An antibody Fv against Helicobacter ClpB

The target is ClpB from Helicobacter, a chaperone that helps untangle aggregated proteins. The sequence used here may represent only one domain: MNYGLVMELQMIKVIFLEEQAKNAKRISQLDKAIRLCVSQEDAKGAKATRMEQAEYLKWDNLCNRMLMILNRKIRRLGEKDNG

The site is helical and centres on the stretch from L57 to R76. One end offers the polar side chains of D60, N61 and N64. Next come R65 and a hydrophobic patch, M68 and I69, and then a basic cluster of R72, K73, R75 and R76.

The binder is an antibody Fv with these starting sequences: VH: QVQLPESGPRLVKPSETLSLTCSVSGESVSSDDYHWTWIRQHPGKGLEWIGNIFSTGRTLYSPSLKTRLTISIDTSKNQFYLRLNSATAADTAVYYCARVGLDEEDEDFASMIMDVWGQGTTVTVSS VL: DIVMTQSPLSLPVTPGEPASISCRSSQSLLLDPDNSLLDWYLQKPGQSPQLLIYLAYNRASGVPDRFSGSGSGTYFTLKISRVEAEDVGVYYCMQTIQYPYTFGQGTKVEIK

A model of the two together, with the target as the first chain:
């Protein structure tokens, strides 16, 4: 009965999973940039780059929370249908 | 009930790899409802988050440990692991594994909470 | 990194009296205007940490009514209305708004 809603929730999950993949790539790029700043003894550059990375880490945390919420909703809809 | 006992060597020599196992019972480590974390507590100090592993196999590590840290999962054994290379005295701590889940009371908005903890295992890094 | 600062670090109490612990964050913990991602944990002697309060003021299952949390944004308070002997241990605040997740230094509550 709720098949369409489950499919909509699955589509929303794909959006957040794609965002996480982008975040993981950007976080990794910024890791490399931070290591470069450290090897060059560029403390100001390292700090600025860590601040940029923090915004992606905050967004990644939000994505993780949203995915957990979506997974729970899908599971609970499946339990009601099996009831 | 869910239980998360930690295990591994209690003494690790400097420069060697610190390796710990969290054995999960009462819940699957591959469940999409949860993800898994390592936390440590230094002698006479507070708690420090080490990192997470998600049901997808993705990991996220504390920046201070990231270059030395690997967290992994074995679904056939229902376990997840901590490996910390190049151990130093600063890595001496009690290590906990914990389960991260959503609070049970909010259908539409939820906080991720560490709702189940292991009993902790003490690791000393010393010659 | 978000720095979490607790006060006091040591809190001797007399059973039956109230206790109060503060926690300050170096950045806002607001997810939205109504929700701050701030949790409180208690580690009793010889035990693992256990969740007391989540989202600044919600009591976890099984936590007595004498525990209450308040605050928003960057300043938070945990109160115990009447301390009991079983409430001794180290109390930690923790933020979950951003990686890495960080804890306060801990507040050791003990009987005078």
């Amino acid at each position: 009965m709720n098949y369409g809603l489950v499919m909509e929730l699955q589509m929303i999950k794909v959006i957040f999973l794609e965002e996480q993949a982008k975040n993981a790539k950007r976080i990794s790029q910024l890791d490399k940039a931070i290591r470069l700043c450290v090897s060059q003894e560029d403390a100001k550059g390292a700090k600025a780059t860590r601040m940029e990375q923090a915004e992606y880490l905050k967004w990644d945390n939000l994505c993780n929370r949203m995915l957990m919420i979506l997974n729970r909703k899908i599971r609970r809809l499946g339990e009601k249908d099996n009831g | 009930q869910v239980q998360l006992p930690e295990s591994g060597p209690r003494l690790v020599k400097p420069s060697e790899t610190l390796s710990l196992t969290c054995s999960v019972s009462g819940e699957s480590v591959s469940s999409d409802d949860y993800h898994w974390t390592w936390i440590r507590q230094h002698p006479g100090k507070g708690l420090e988050w080490i990192g997470n592993i998600f049901s997808t196999g993705r990991t996220l590590y504390s920046p201070s440990l990231k270059t030395r840290l690997t967290i992994s999962i074995d679904t056939s054994k229902n376990q997840f692991y901590l490996r910390l290379n190049s151990a130093t005295a600063a890595d001496t701590a009690v290590y906990y594994c914990a389960r991260v889940g959503l609070d049970e009371e909010d259908e539409d908005f939820a906080s991720m909470i560490m709702d189940v903890w292991g009993q902790g295992t003490t690791v000393t890094v010393s010659s | 990194d978000i720095v979490m600062t607790q006060s006091p670090l040591s809190l001797p109490v007399t059973p039956g009296e109230p206790a109060s612990i503060s926690c300050r964050s170096s950045q806002s913990l607001l997810l939205d205007p109504d929700n701050s991602l701030l949790d409180w944990y208690l580690q009793k002697p010889g035990q693992s940490p256990q969740l007391l309060i989540y989202l600044a003021y919600n009591r976890a299952s099984g936590v007595p009514d004498r525990f209450s949390g308040s605050g928003s944004g960057t300043y938070f308070t945990l109160k115990i209305s009447r301390v009991e002997a079983e409430d001794v241990g180290v109390y930690y605040c923790m933020q979950t708004i951003q990686y890495p997740y960080t804890f306060g230094q801990g507040t050791k509550v003990e009987i005078k």

Binder residues carry the label VH or VL, unlabelled residues belong to the target, and numbering is sequential along each chain. Everything said here about structures and binding outcomes comes from computed predictions rather than measurements. Each step mutates the best design so far and is compared with it.

Step 1 combines VH H35S, VH F54D and VL Y99L. VH H35 rests against M68 and VH F54 against N64, while VL Y99 touches L57 and N61 and hydrogen-bonds to N64. The set is predicted to be very harmful. No reliable model of the complex emerges, perhaps because three rings leave the middle of the interface at once.

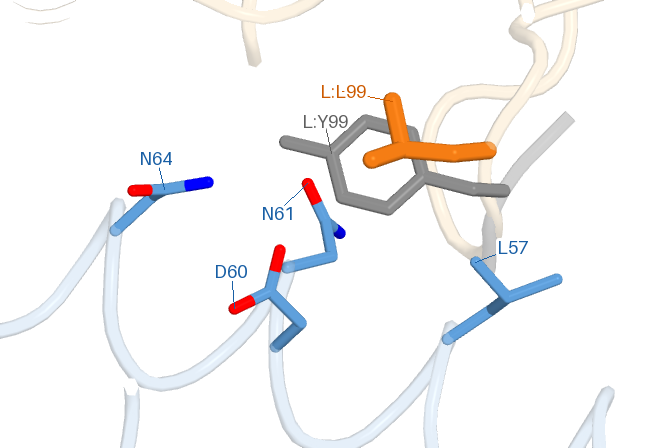
VL Y99L near L57, D60, N61 and N64, with the old side chain gray, the new one orange and target residues blue. The close-ups each come from a single predicted structure, whose polar contacts are dashed; the text counts only contacts that most of the models share.

Step 2 makes VH E107I, VH A110W and VL Y101S. The glutamate grazes R72, K73 and R76, the alanine has a backbone hydrogen bond with R65, and the tyrosine both touches and hydrogen-bonds to N61. Together the mutations are predicted to be harmful. The tryptophan keeps the backbone bond and reaches M66 and I69, but neither the isoleucine nor the serine holds a lasting contact. The added hydrophobic surface may not make up for a looser hold on N61.

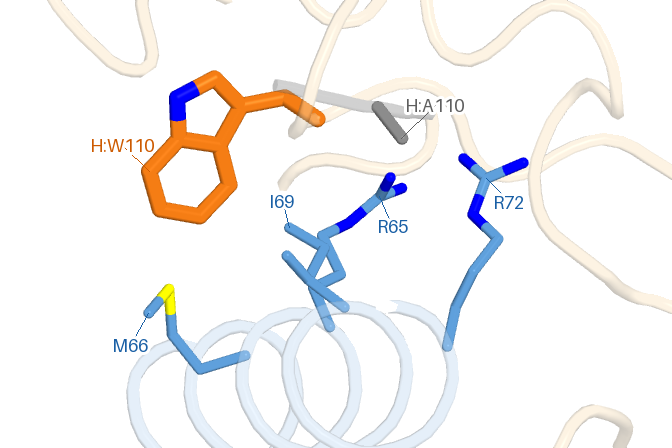
VH A110W beside R65, M66, I69 and R72.

Step 3 introduces VH F54W, VH L60F and VH A110D. The original residues respectively lie against N64, brush D60 and share a backbone bond with R65. This combination is predicted to be severely harmful, and the complex cannot be modelled with confidence. Crowding by the larger rings is one possibility, but there are no contacts to show it.

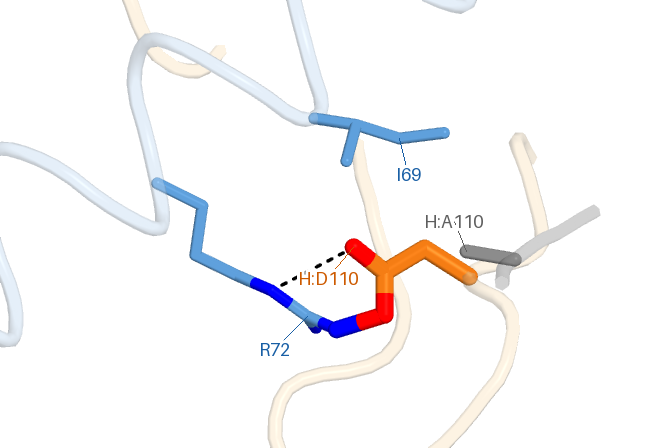
VH A110D with I69 and R72.

Step 4 alters CDR-L3 through VL T96H, VL I97G and VL Y99I. The threonine has backbone bonds with N61 and R65, the isoleucine has one with N61 and touches K58, and the tyrosine spans L57, N61 and N64. The change is predicted to be very harmful and leaves the binder's placement uncertain. Losing the tyrosine while adding a flexible glycine could unsettle the loop around N61.

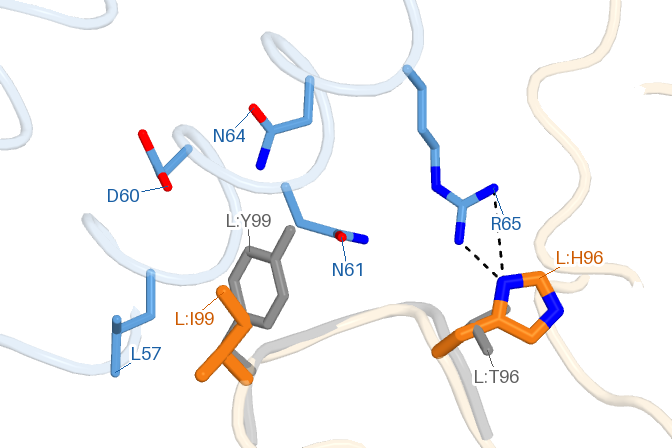
VL T96H and VL Y99I near L57, D60, N61, N64 and R65.

Step 5 is VH V100I, at a CDR-H3 position that only skims M68. The extra carbon is predicted to be helpful, and the mutation is carried forward. Isoleucine still makes little contact with M68, but VH H35 now meets N64 and VL Y99 meets D60. The benefit may be indirect, with the larger side chain adjusting how nearby loops sit.

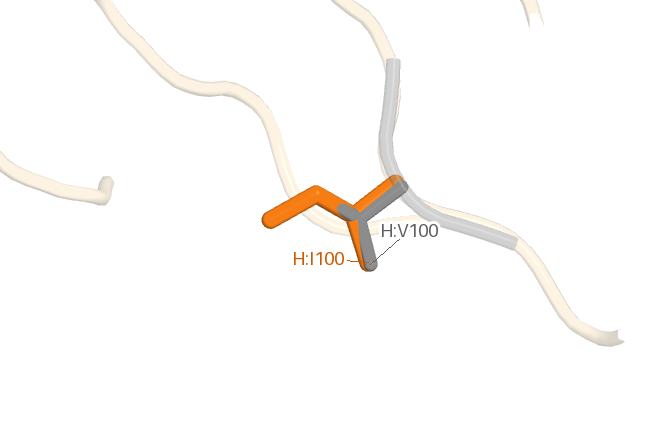
VH V100I, with no target residue close enough to be drawn.

Step 6 brings together VH D32S, VH L102I and VL Y101F. The aspartate forms a salt bridge with K13 and meets N71 through packing and a backbone bond. The leucine covers M68, I69 and R72, and the tyrosine hydrogen-bonds to N61. The result is predicted to be harmful. Isoleucine retains the leucine's partners, but serine keeps only the backbone bond, and phenylalanine touches N61 without bonding to it. The lost polar interactions are a plausible cause.

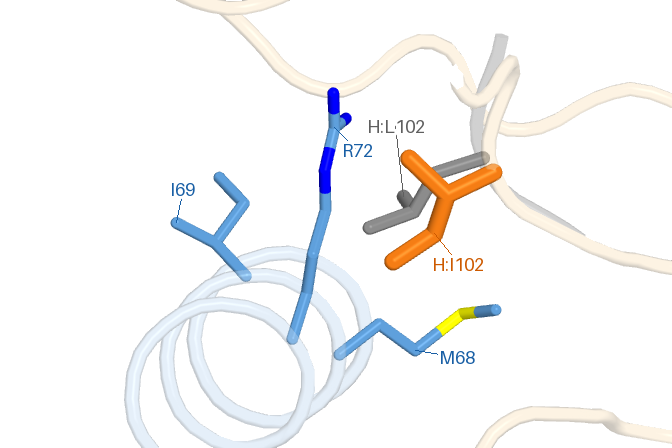
VH L102I beside M68, I69 and R72.

Step 7 reverses a charge with VH D108R. This aspartate pairs with K73 in the starting design but has no stable partner in the best design so far. The swap is predicted to be harmless, with no real gain, and is not kept. The arginine merely brushes R72 and probably has room to avoid repulsion.

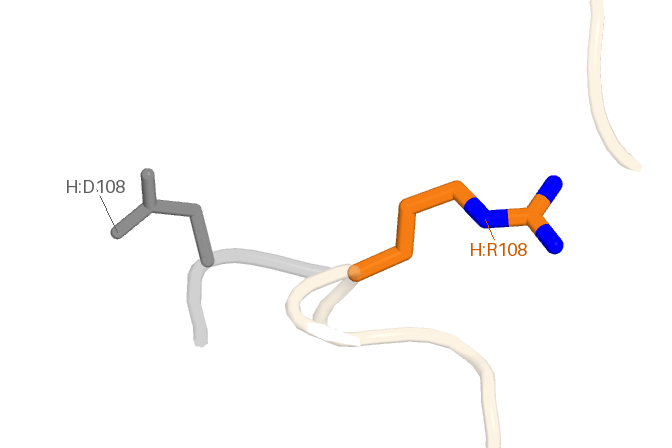
VH D108R, with the old binder laid onto the new pose and no target residue close enough to be drawn.

Step 8 tests VH H35S, VL L31Y and VL I97L. The histidine lies against N64 and M68, the leucine grazes L62 and R65, and the isoleucine has its backbone bond with N61. These mutations are predicted to be harmful. VL Y31 settles against L62 and VL L97 adds contact with K58, but VH S35 scarcely reaches M68 and VL Y99 leaves D60. The gains at the edge seem insufficient to replace central packing.

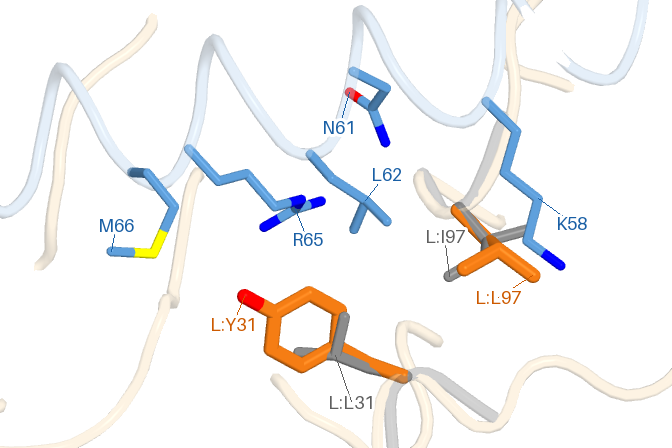
VL I97L and VL L31Y near K58, N61, L62, R65 and M66.

Step 9 makes VH R58S, VH L102Q and VH M112Y. The arginine touches Q20 and pairs with D60, the leucine covers M68, I69 and R72, and the methionine lies along R65 and M68. The predicted effect is harmful. Tyrosine preserves the methionine's contacts, but serine loses hold of the target and glutamine gives up M68. Although VH Q102 gains a backbone bond with R72, VH D103 and VH D106 lose theirs, suggesting that CDR-H3 shifts.

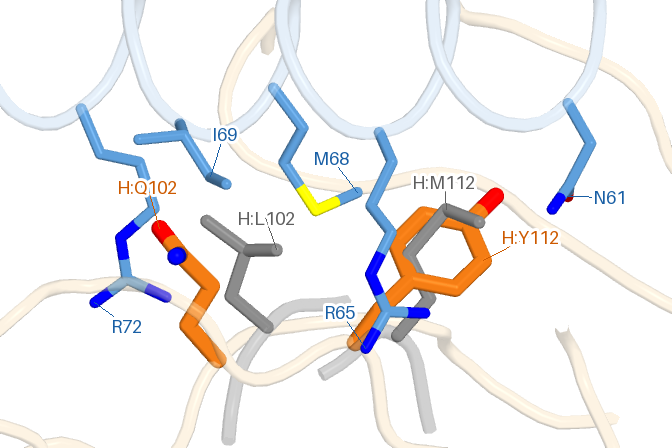
VH L102Q and VH M112Y among N61, R65, M68, I69 and R72.

Step 10 combines VH D33E, VH L60I and VH D106S. VH D33 rests on R75 and forms a salt bridge with it, VH L60 skims L57 and D60, and VH D106 has a backbone bond with R72. The trio is predicted to be helpful, and all three join the best design so far. Each new residue repeats the interactions of the old one, so the contacts do not explain the gain.

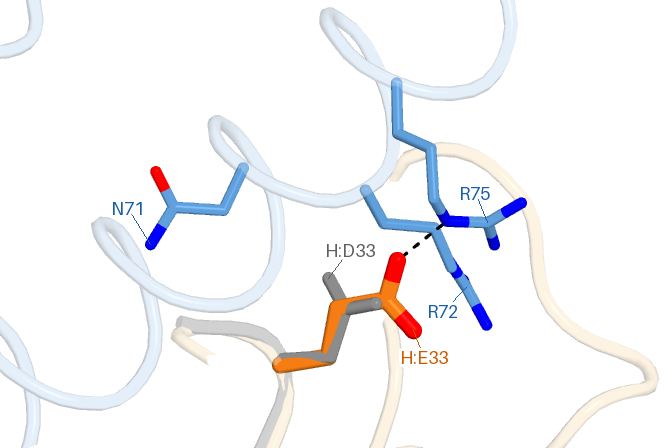
VH D33E beside N71, R72 and R75.

Step 11 is VH R58Y in CDR-H2, where the arginine now lies against Q20 and A24 and forms a salt bridge with D60. Predicted to be helpful, this mutation is retained. Tyrosine keeps both packing partners and hydrogen-bonds to D60, while VH H35 loses contact with N64. A rigid ring may fill this space better, and shedding a positive charge may suit so basic a target.

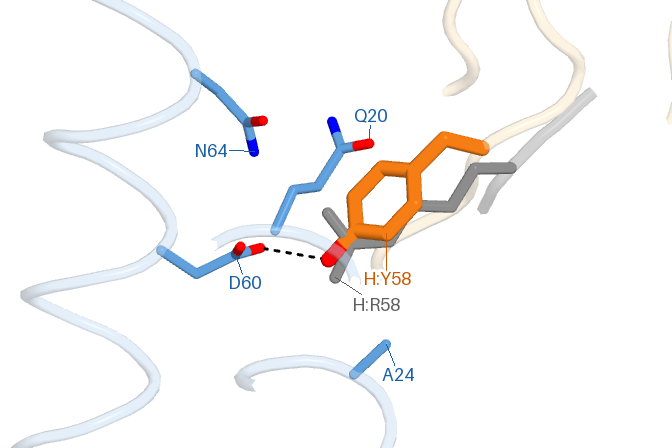
VH R58Y with Q20, A24, D60 and N64.

Step 12 is VL Y99R, replacing the ring that lies across L57, D60 and N61 and hydrogen-bonds to N64. This single mutation is predicted to be very harmful. Arginine forms a salt bridge with D60 and a hydrogen bond with N61, but the ring's packing and the N64 bond disappear. VL T96 also loses its backbone bond with N61, and VL Q98 leaves K58. The tyrosine appears to seat the loop in a way that a charge pair cannot.

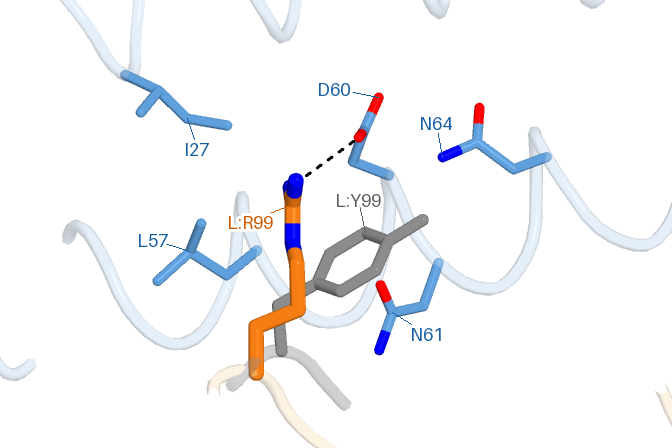
VL Y99R near I27, L57, D60, N61 and N64.

Step 13 joins two reversions, VH E33D and VH Y58R, with VL T96S. The glutamate rests on R75, the tyrosine engages Q20, A24 and D60, and the threonine has a backbone bond with N61. The set is predicted to be harmful. Serine keeps that bond and the restored residues form salt bridges with R75 and D60, but the bridges from VH D32 to R75 and VH D108 to K73 break. The result is consistent with a preference for VH Y58, without isolating it.

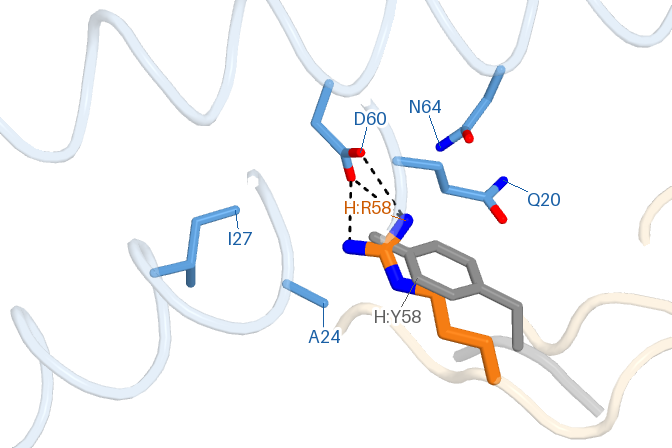
VH Y58R among Q20, A24, I27, D60 and N64.

Step 14 makes VH S111N, where the serine only brushes R65. The mutation is predicted to be harmless but brings no clear advantage, so serine stays. Asparagine gains a hydrogen bond with R65, which may do little more than replace bonds to water.

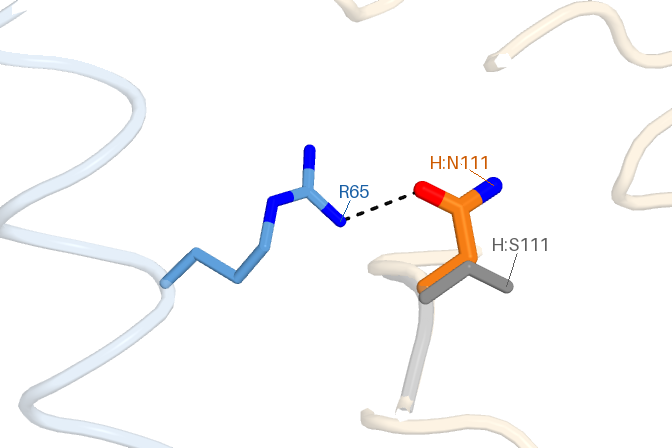
VH S111N beside R65.

Step 15 introduces VH E33F, VH Y58T and VH S111G. The glutamate touches R75, the tyrosine spans Q20, A24 and D60, and the serine grazes R65. In combination they are predicted to be severely harmful. Phenylalanine spreads over N71, R72 and R75, and VH D32 switches its salt bridge from R75 to K13. Glycine still grazes R65, while threonine makes no lasting contact. Losing the tyrosine and an acid beside the basic cluster probably outweighs the new packing.

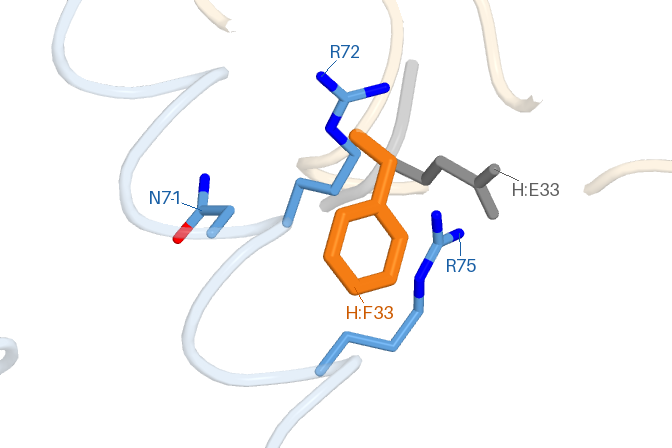
VH E33F with N71, R72 and R75.

Step 16 tests VH F54H, VH F109I and VL Y99R. VH F54 lies against N64, VH F109 skims R65, and VL Y99 engages L57, D60, N61 and N64. The outcome is predicted to be very harmful. Neither new VH residue holds on to the target, while the arginine touches L57 and pairs with D60 but lacks the N64 bond. Given step 12, VL Y99R could account for much of the loss.

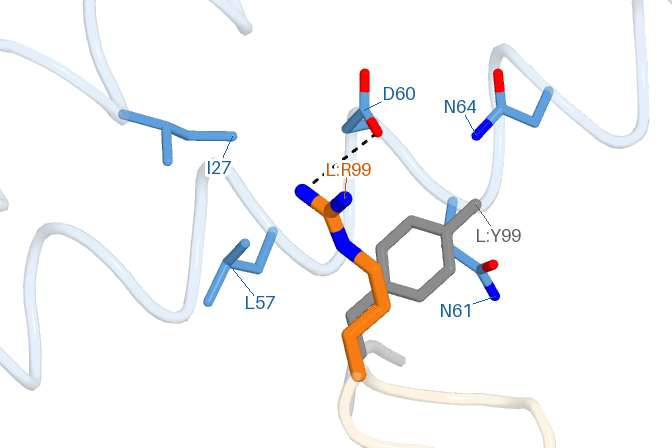
VL Y99R among I27, L57, D60, N61 and N64.

Step 17 makes VH D32K, VH L102T and VL T96V. The aspartate holds N71 and pairs with R75, the leucine covers M68, I69 and R72, and the threonine has a backbone bond with N61. These changes are predicted to be harmful. Valine keeps that bond and lysine keeps N71, but the lysine sits near the like charge of K13, and salt bridges with R75 and K73 are lost. VH T102 trades packing for hydrogen bonds with R72. Both repulsion and an uncovered hydrophobic patch may contribute.

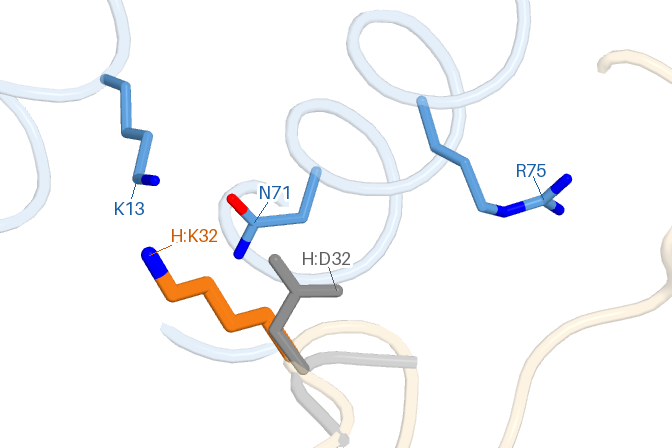
VH D32K near K13, N71 and R75.

The best design overall comes from step 11 and carries VH D33E, VH R58Y, VH L60I, VH V100I and VH D106S. It is predicted to be far better than the start, with a confidently modelled interface: VH: QVQLPESGPRLVKPSETLSLTCSVSGESVSSDEYHWTWIRQHPGKGLEWIGNIFSTGYTIYSPSLKTRLTISIDTSKNQFYLRLNSATAADTAVYYCARIGLDEESEDFASMIMDVWGQGTTVTVSS VL: DIVMTQSPLSLPVTPGEPASISCRSSQSLLLDPDNSLLDWYLQKPGQSPQLLIYLAYNRASGVPDRFSGSGSGTYFTLKISRVEAEDVGVYYCMQTIQYPYTFGQGTKVEIK

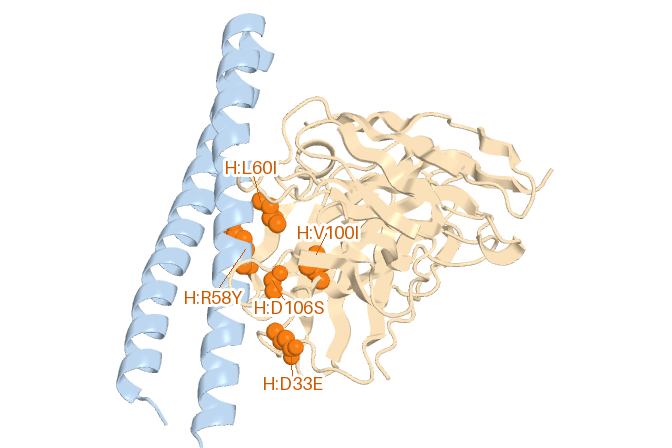
The final complex, with the target pale blue, the binder pale orange and side chains that differ from the start as orange spheres.

The predictions favor aromatic side chains around the polar end of the site, especially tyrosines that both pack and hydrogen-bond. The clearest cases are VH Y58, against Q20, A24 and D60, and VL Y99, against L57, D60, N61 and N64. At both positions arginine fares worse despite a salt bridge with D60. VL Y101 on N61, VH F54 on N64 and VH H35 on M68 also seem worth keeping, although they are only tested in combinations.

Over M68 and I69, the favored design places hydrophobic side chains, VH L102 and VH M112, with isoleucine preferred to valine nearby at VH position 100. It meets the basic cluster with acids: VH D32 and VH E33 at R75, VH E104 and VH E107 at R76, and the more dispensable VH D108 at K73. Backbone bonds from CDR-H3 to R65 and R72, and from CDR-L3 to N61, complete the core. The predictions argue against shrinking the central rings, putting polar residues on the hydrophobic patch, placing positive charge near K13, or giving up established packing for extra contacts at the edge.